# Fitting a minibinder to a ketosteroid isomerase-like protein

How does a small helical protein cover a surface where oily and charged side chains lie side by side? Burying the oily ones is favorable, but taking water away from a charge is costly unless a partner replaces it. That is the problem posed by the strands of our target, a ketosteroid isomerase-like protein from Rehaibacterium terrae.

The target sequence: MNEPLESFCDRWLASWTGGDPDRLLAFYAHDAVYIDPAWPDGLRGHAALHGYLSRLLRLYPDWVWRREALHPVPGGFILRWRARLHPDSTHEARGMDLIELEGGLIVRNEVYFDPRHLFGALR

The starting binder, 64 residues long: SFSKENAEEFFEFMLELMKSNGNPSHKRAFFRIFVRYLEYAAEQGGEDDEELEELAEELLKFLR

Modelled complex:
């Protein structure tokens, strides 16, 4: 990858805002694996991801994400992030992602957070 | 970038998640990010910090 990891990460984080699942999915390989607390065994491929991400982005169109720390590892990076459900929220959730890249696309995305902090309604 | 503060926040956050969640699939997933963080830390030359080793050992207890 020729792009700095921080730049890639910031563009990808921005794509989670605004309710556009196709823009977000453009960061992922066709056969990417996605794992979060709601899907501990993972989702595979664009079709499964589109279904799940479309619903999430519709529920939280104003959520905002920022990079707090990024740690390069062989084949990708670990991200520590902060998020708010709205720009005006006083609550700030925290979490981490393990991101693995091939050919400039995400092939594996593992997400770690307490859903009670970010997605209370999803429980 | 690597710093003692970032490493402590990583381990403390993971410990909180492990204590609140007993699902075996989550333990396997947590193990992956933990191992990758250790690889990162080793490349940064942070092996001499006893406090970080203690936090990492605490996390290992929950992964077993």
């Amino acid at each position: 990858m020729n792009e700095p990891l921080e730049s890639f990460c910031d563009r990808w984080l921005a794509s989670w805002t605004g309710g556009d699942p196709d823009r977000l999915l453009a960061f992922y390989a066709h056969d990417a694996v996605y794992i979060d607390p709601a899907w501990p065994d993972g989702l595979r491929g664009h079709a499964a991801l589109h279904g799940y991400l479309s619903r999430l982005l519709r529920l939280y169109p104003d959520w905002v994400w920022r990079r707090e720390a990024l740690h390069p590892v062989p084949g990708g990076f670990i991200l520590r992030w902060r998020a708010r459900l709205h720009p005006d929220s006083t609550h700030e959730a925290r979490g981490m992602d393990l991101i693995e890249l091939e050919g400039g696309l995400i092939v594996r995305n593992e997400v770690y957070f307490d859903p009670r902090h970010l997605f209370g309604a999803l429980r | 970038s690597f710093s003692k503060e970032n490493a402590e926040e990583f381990f403390e956050f993971m410990l909180e998640l492990m204590k609140s969640n007993g699902n075996p699939s989550h333990k396997r997933a947590f193990f992956r990010i933990f191992v990758r963080y250790l690889e990162y830390a080793a490349e940064q030359g942070g092996e001499d910090d006893e406090e970080l080793e203690e936090l990492a050992e605490e996390l290992l207890k929950f992964l077993r």

Every structure and every change in binding here is a computational prediction, with no measurement behind it. Mutations are always in the binder, and each mutant is compared with the template, the highest-ranking design up to that point.

## 1. Positions 10 and 30

What happens when two aromatic rings give way to branched side chains, with F10->L in helix 1 and F30->I in helix 2? The mutant ranks higher and becomes the template. F10 lies against the target's M96, whereas L10 meets its H71, I78 and R80; I30 keeps the contact with target Y112. The binder's M14 and L17 now reach M96, although a few other contacts lapse, including that of L17 with target D114. Smaller side chains may let the helices settle differently, but we cannot credit either mutation alone.

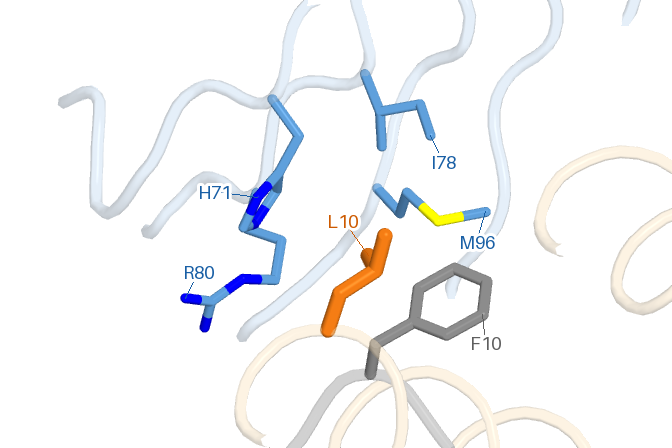
F10->L, with the old side chain in gray, the new one in orange, and target residues H71, I78, R80 and M96 in blue. Here and below, any dashes link polar atoms that lie close in one sampled model; only those that persist from model to model count as bonds in the text.

## 2. Positions 17 and 36

How about L17->Y in helix 1 with R36->K in helix 2? This pair ranks far lower. In the template, L17 rests on the target's M96 and Y112, while R36 touches its V73 and forms a salt bridge with its E100. The mutant cannot be placed reliably, so we have no new contacts to read. Lysine preserves the charge, which makes the bulky tyrosine the likelier cause.

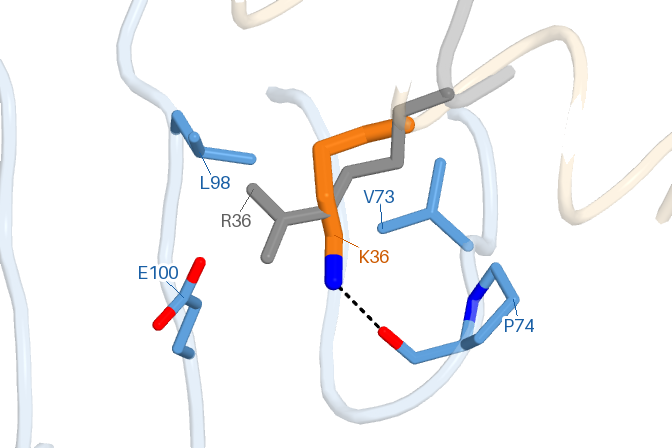
R36->K beside the target's V73, P74, L98 and E100.

## 3. Positions 10 and 16

Staying within helix 1, what do you expect from L10->V and E16->L? The answer is a large predicted loss. Valine is shorter than the leucine that reaches the target's H71, I78 and R80, and L16 cannot keep the salt bridge from E16 to target R94. Either could matter, and the mutant's position is too uncertain to say which.

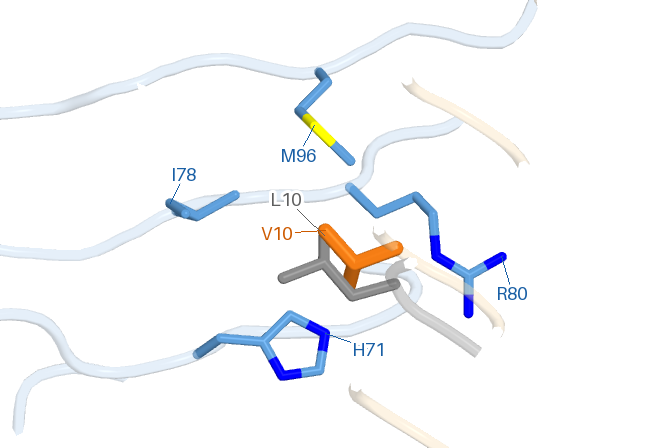
L10->V among target residues H71, I78, R80 and M96.

## 4. Positions 14 and 40

Suppose we make M14->D in helix 1 and Y40->L in helix 2? Together they are predicted to weaken binding greatly, leaving no dependable arrangement. M14 touches the target's M96, so aspartate would put a charge against a nonpolar neighbor. Y40 spreads across the target's P72, V73 and P74, a stretch that leucine may cover less well than a flat ring.

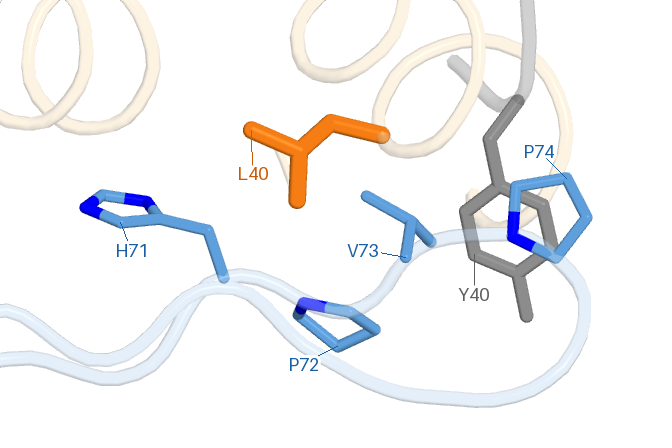
Y40->L, with the mutant laid onto the template's pose, near target H71, P72, V73 and P74.

## 5. Positions 17 and 30

What if each helix receives a tyrosine, through L17->Y and I30->Y? The design falls far down the ranking. Both original side chains touch the target's Y112, and two larger rings might crowd it, though no trustworthy structure shows this. L17->Y has now appeared in two large losses, each time with a companion mutation.

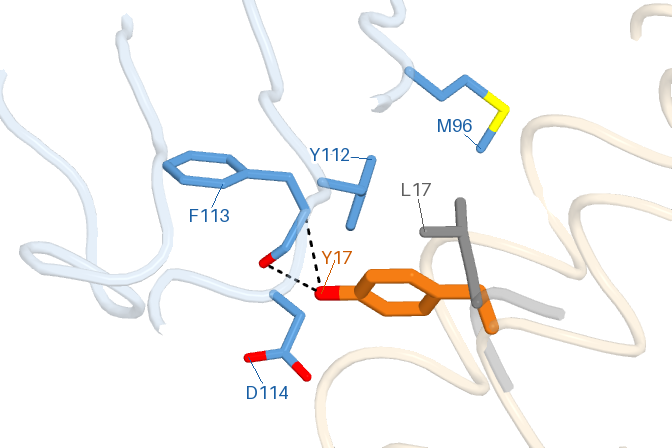
L17->Y alongside the target's M96, Y112, F113 and D114.

## 6. Positions 13 and 33

And tyrosines at another pair of sites, F13->Y in helix 1 and I33->Y in helix 2? Again the predicted loss is large. F13 lies over the target's R80, R94, G95 and M96, and I33 sits against its I78, L98 and Y112. With the new geometry unresolved, we can only infer that a buried hydroxyl, or extra bulk at 33, is costly.

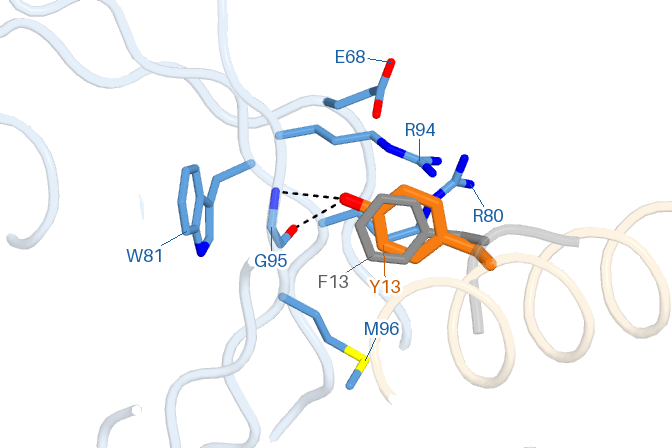
F13->Y with surrounding target residues, including R80, R94, G95 and M96.

## 7. Positions 10 and 29

Where do the polar substitutions L10->D and A29->S take us? They rank far below the template, with no clear placement on the target. Aspartate might seem a partner for the target's R80, but L10 also covers its nonpolar I78, where a charge is probably unwelcome. In helix 2, serine adds a hydroxyl where A29 meets target Y112, another possible cost.

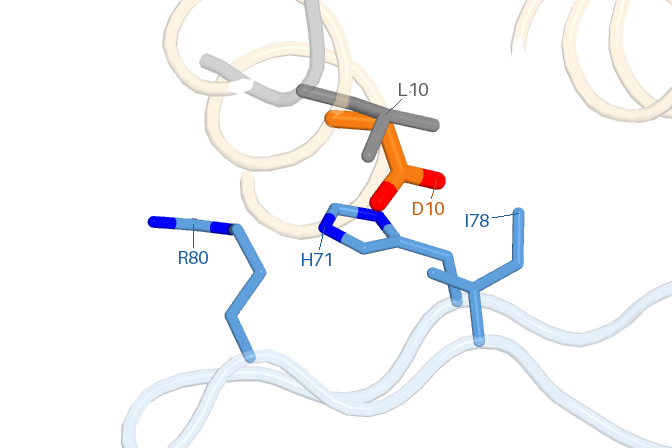
L10->D, superimposed on the template's pose, facing target H71, I78 and R80.

## 8. Positions 20 and 36

What does a charge reversal, R36->E, do together with S20->H? The ranking is essentially unchanged, and we keep the template. S20, in helix 1, touches the target's D114 and makes a backbone hydrogen bond to its R116; H20 finds no lasting partner. E36 turns a salt bridge with target E100 into a meeting of like charges. Binder E16 also loses target R94, and binder L17 loses target Y112. The contacts do not explain why all this costs so little.

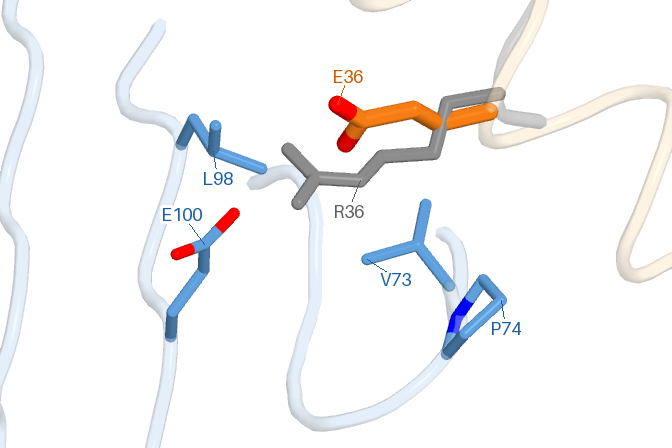
R36->E near the target's V73, P74, L98 and E100.

## 9. Positions 13 and 17

How does helix 1 respond to F13->L and L17->I, both still hydrophobic? Binding is predicted to weaken sharply, and the complex becomes uncertain. Leucine lacks the flat face that F13 lays over target G95, while isoleucine branches closer to the backbone than L17 does beside target M96 and Y112. Shape apparently matters at one or both positions.

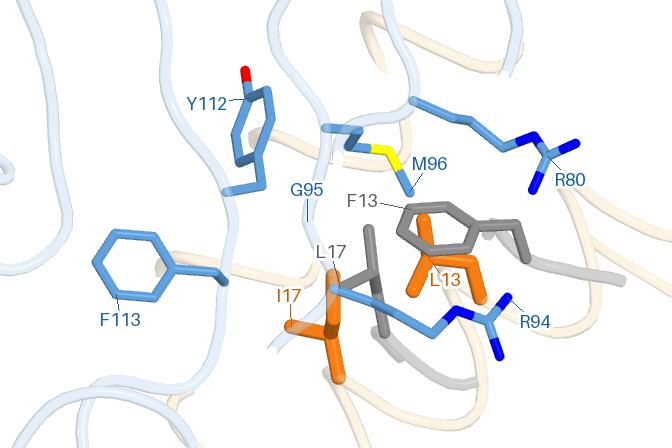
F13->L and L17->I against target R80, R94, G95, M96, Y112 and F113.

## 10. Positions 6 and 37

What would you guess for N6->T in helix 1 and Y37->S in helix 2? This mutant ranks much lower. N6 only grazes the target's H71, whereas Y37 leans against it. Removing the ring seems the greater disturbance, although without a reliable model of the mutant that remains an inference.

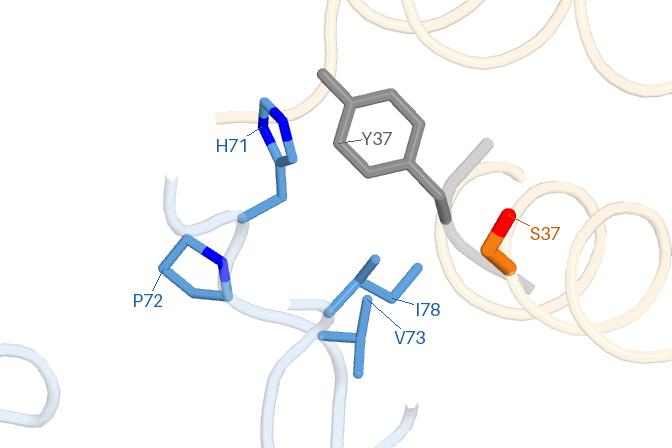
Y37->S next to the target's H71, P72, V73 and I78.

## 11. Positions 13 and 17

What if the phenyl ring moves one turn along helix 1, through F13->A and L17->F? A large predicted loss follows, and no definite binding mode emerges. Alanine would leave the surface around target G95 uncovered, and a ring at 17, over by target Y112, presumably cannot fill that gap.

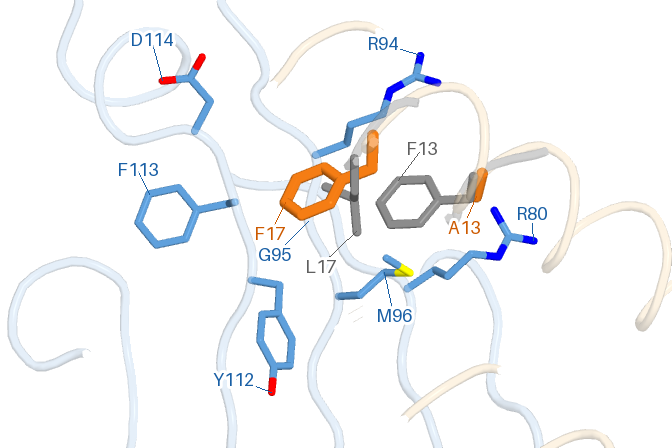
F13->A and L17->F with target residues including R80, G95, M96 and Y112.

## 12. Positions 13 and 17 again

And if both shrink, with F13->V and L17->G? The mutant ranks far lower, with its placement in doubt. Both original residues touch the target's M96, so much of the cover there probably disappears. Glycine also tends to destabilize a helix.

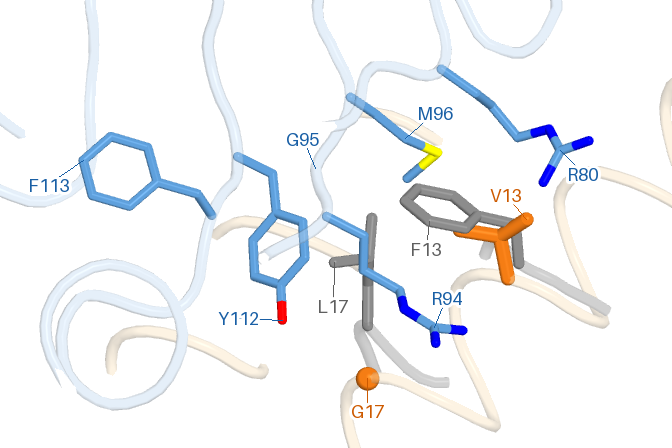
F13->V and L17->G opposite target R80, R94, G95, M96, Y112 and F113.

## 13. Positions 9 and 29

How does a more hydrophobic face fare, with E9->A in helix 1 and A29->L in helix 2? It is predicted to weaken binding substantially. Alanine gives up the salt bridge from E9 to the target's R80, and leucine may be too big where A29 meets its Y112. The modelled complex is too doubtful to separate these effects.

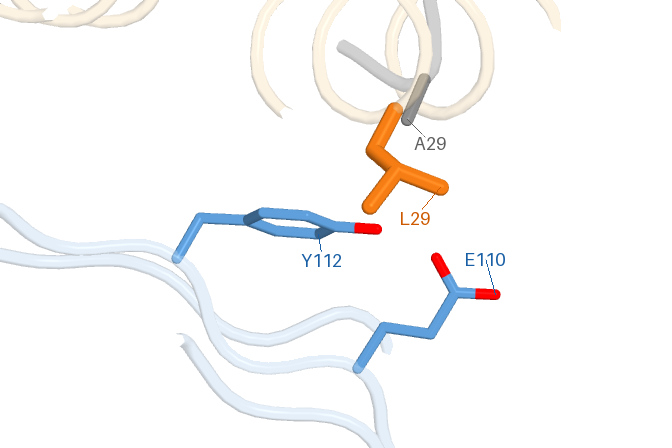
A29->L beside target E110 and Y112.

## 14. Positions 9 and 37

What comes of E9->R paired with Y37->T? We get a steep drop in rank and no settled orientation. Arginine would face the target's R80 with a like charge, and threonine offers its H71 less surface than Y37 does. Repulsion and lost packing are both plausible.

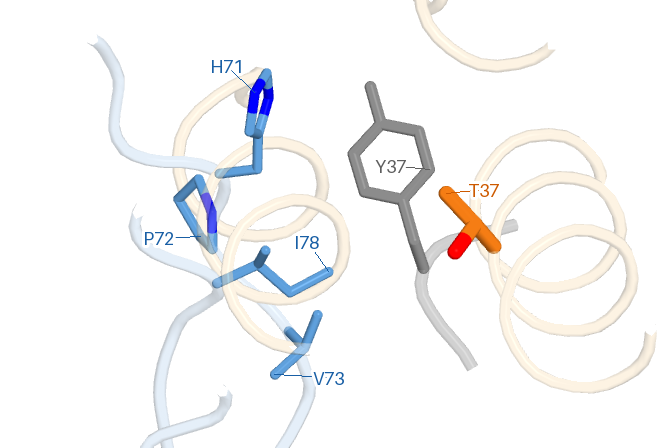
Y37->T, overlaid on the template's pose, with target H71, P72, V73 and I78.

## 15. Positions 36 and 37

What about two neighbors in helix 2, R36->K and Y37->H? They bring a predicted gain, and both are carried into the new template. K36 retains the target's V73 and the salt bridge to E100, and also reaches its L98. H37 keeps a ring against target H71 while adding contact with P72 and a hydrogen bond to that proline's backbone. Elsewhere, binder N6 gains a backbone hydrogen bond to H71 and binder E39 meets target P74, though binder R32 nears the like-charged target R108.

A compact ring that can donate a hydrogen bond may supply what serine and threonine cannot, but neither mutation is isolated. Since lysine is acceptable here, suspicion in mutant 2 falls further on L17->Y.

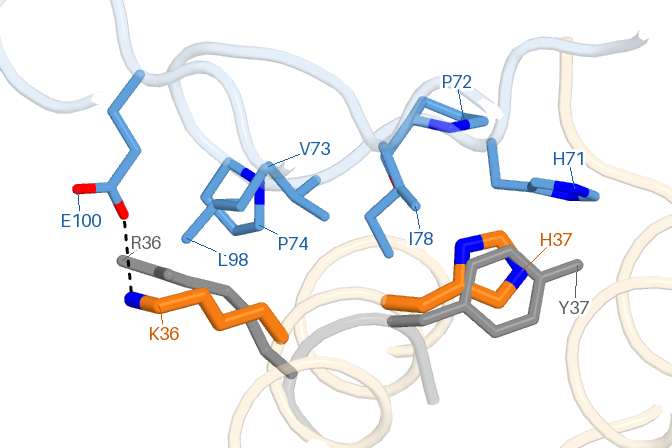
R36->K and Y37->H with target residues including H71, P72, V73, L98 and E100.

## 16. Positions 29 and 39

How does this template take A29->E and E39->K, both in helix 2? The result ranks far lower and cannot be positioned with confidence. Glutamate would bring bulk and charge against the target's Y112, near its acidic E110. Lysine might also disturb the contact between E39 and target P74.

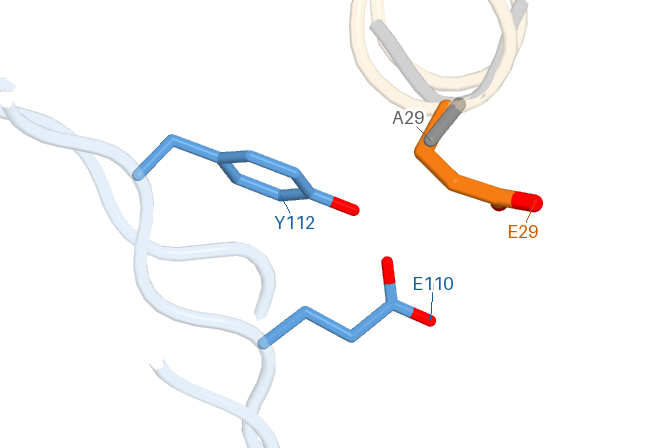
A29->E facing the target's E110 and Y112.

## 17. Positions 20 and 33

What follows from two small trims, S20->A in helix 1 and I33->V in helix 2? They are predicted to strengthen binding, and this mutant becomes the template. A20 gives up serine's hydrogen bond to the target's D114 and only brushes D114 and R116. V33 meets the same target residues as isoleucine: I78, L98 and Y112. Binder L17 gains target F113, while binder N6 loses its backbone hydrogen bond to H71 and binder H26 leaves Y112. Alanine's preference for helices or a closer fit around valine could help, but the contacts give no clear explanation.

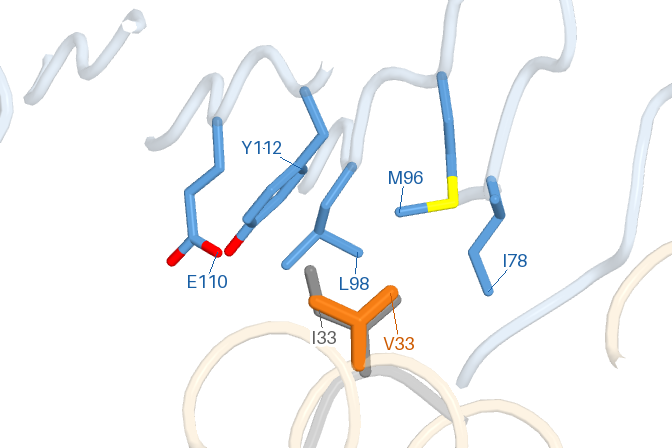
I33->V amid target I78, M96, L98, E110 and Y112.

## 18. Positions 25 and 28

What do S25->D and R28->K do in helix 2? The mutant ranks about level with the template, which stays. Neither position has a persistent contact with the target before or after, which probably explains the indifference.

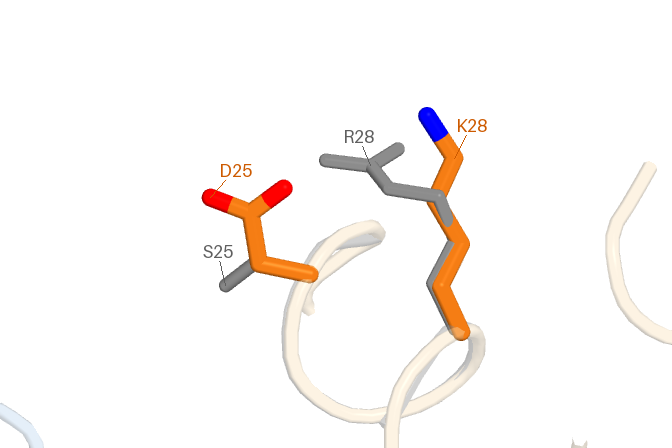
S25->D and R28->K, with no target residue near enough to draw.

## What does this target want?

Mutant 17 is the best design overall and ranks far above the start. It carries F10->L, S20->A, F30->I, I33->V, R36->K and Y37->H.

Its sequence: SFSKENAEELFEFMLELMKANGNPSHKRAIFRVFVKHLEYAAEQGGEDDEELEELAEELLKFLR

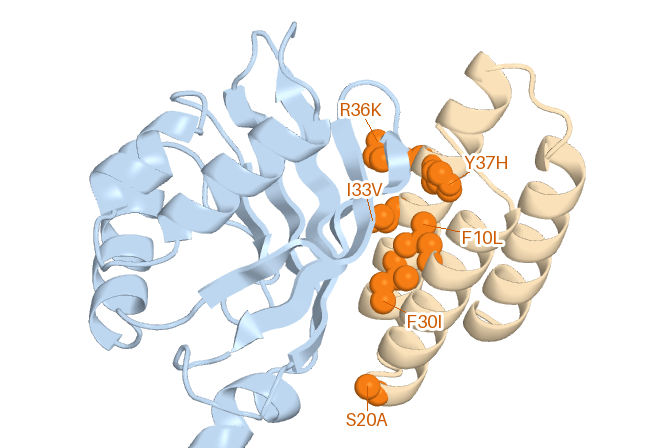
The final complex, with the target in pale blue, the binder in pale orange, and side chains that differ from the start as orange spheres.

The predictions favor a closely fitted hydrophobic center, though paired mutations make each single preference an inference. In helix 1, that means leucine at 10 against target H71, I78 and R80, phenylalanine at 13 over target G95, and M14 and L17 around target M96. In helix 2, it means modest side chains: A29 and I30 against target Y112, and V33 against target I78, L98 and Y112.

Along the target's H71 to P74 stretch, they favor rings: a histidine at 37 that hydrogen bonds to the backbone, and a tyrosine at 40. Around the rim, the binder's E9, E16, R32 and K36 pair with the target's R80, R94, E110 and E100, respectively, although the bridges from 16 and 36 appear dispensable in one mutant.

What should you avoid? The predictions disfavor designs that put charges at 10, 14 or 29, add tyrosines to the center, reshape F13 and L17, or remove the acid at 9 or the ring at 37. They favor modest reductions in size that keep the center nonpolar and covered.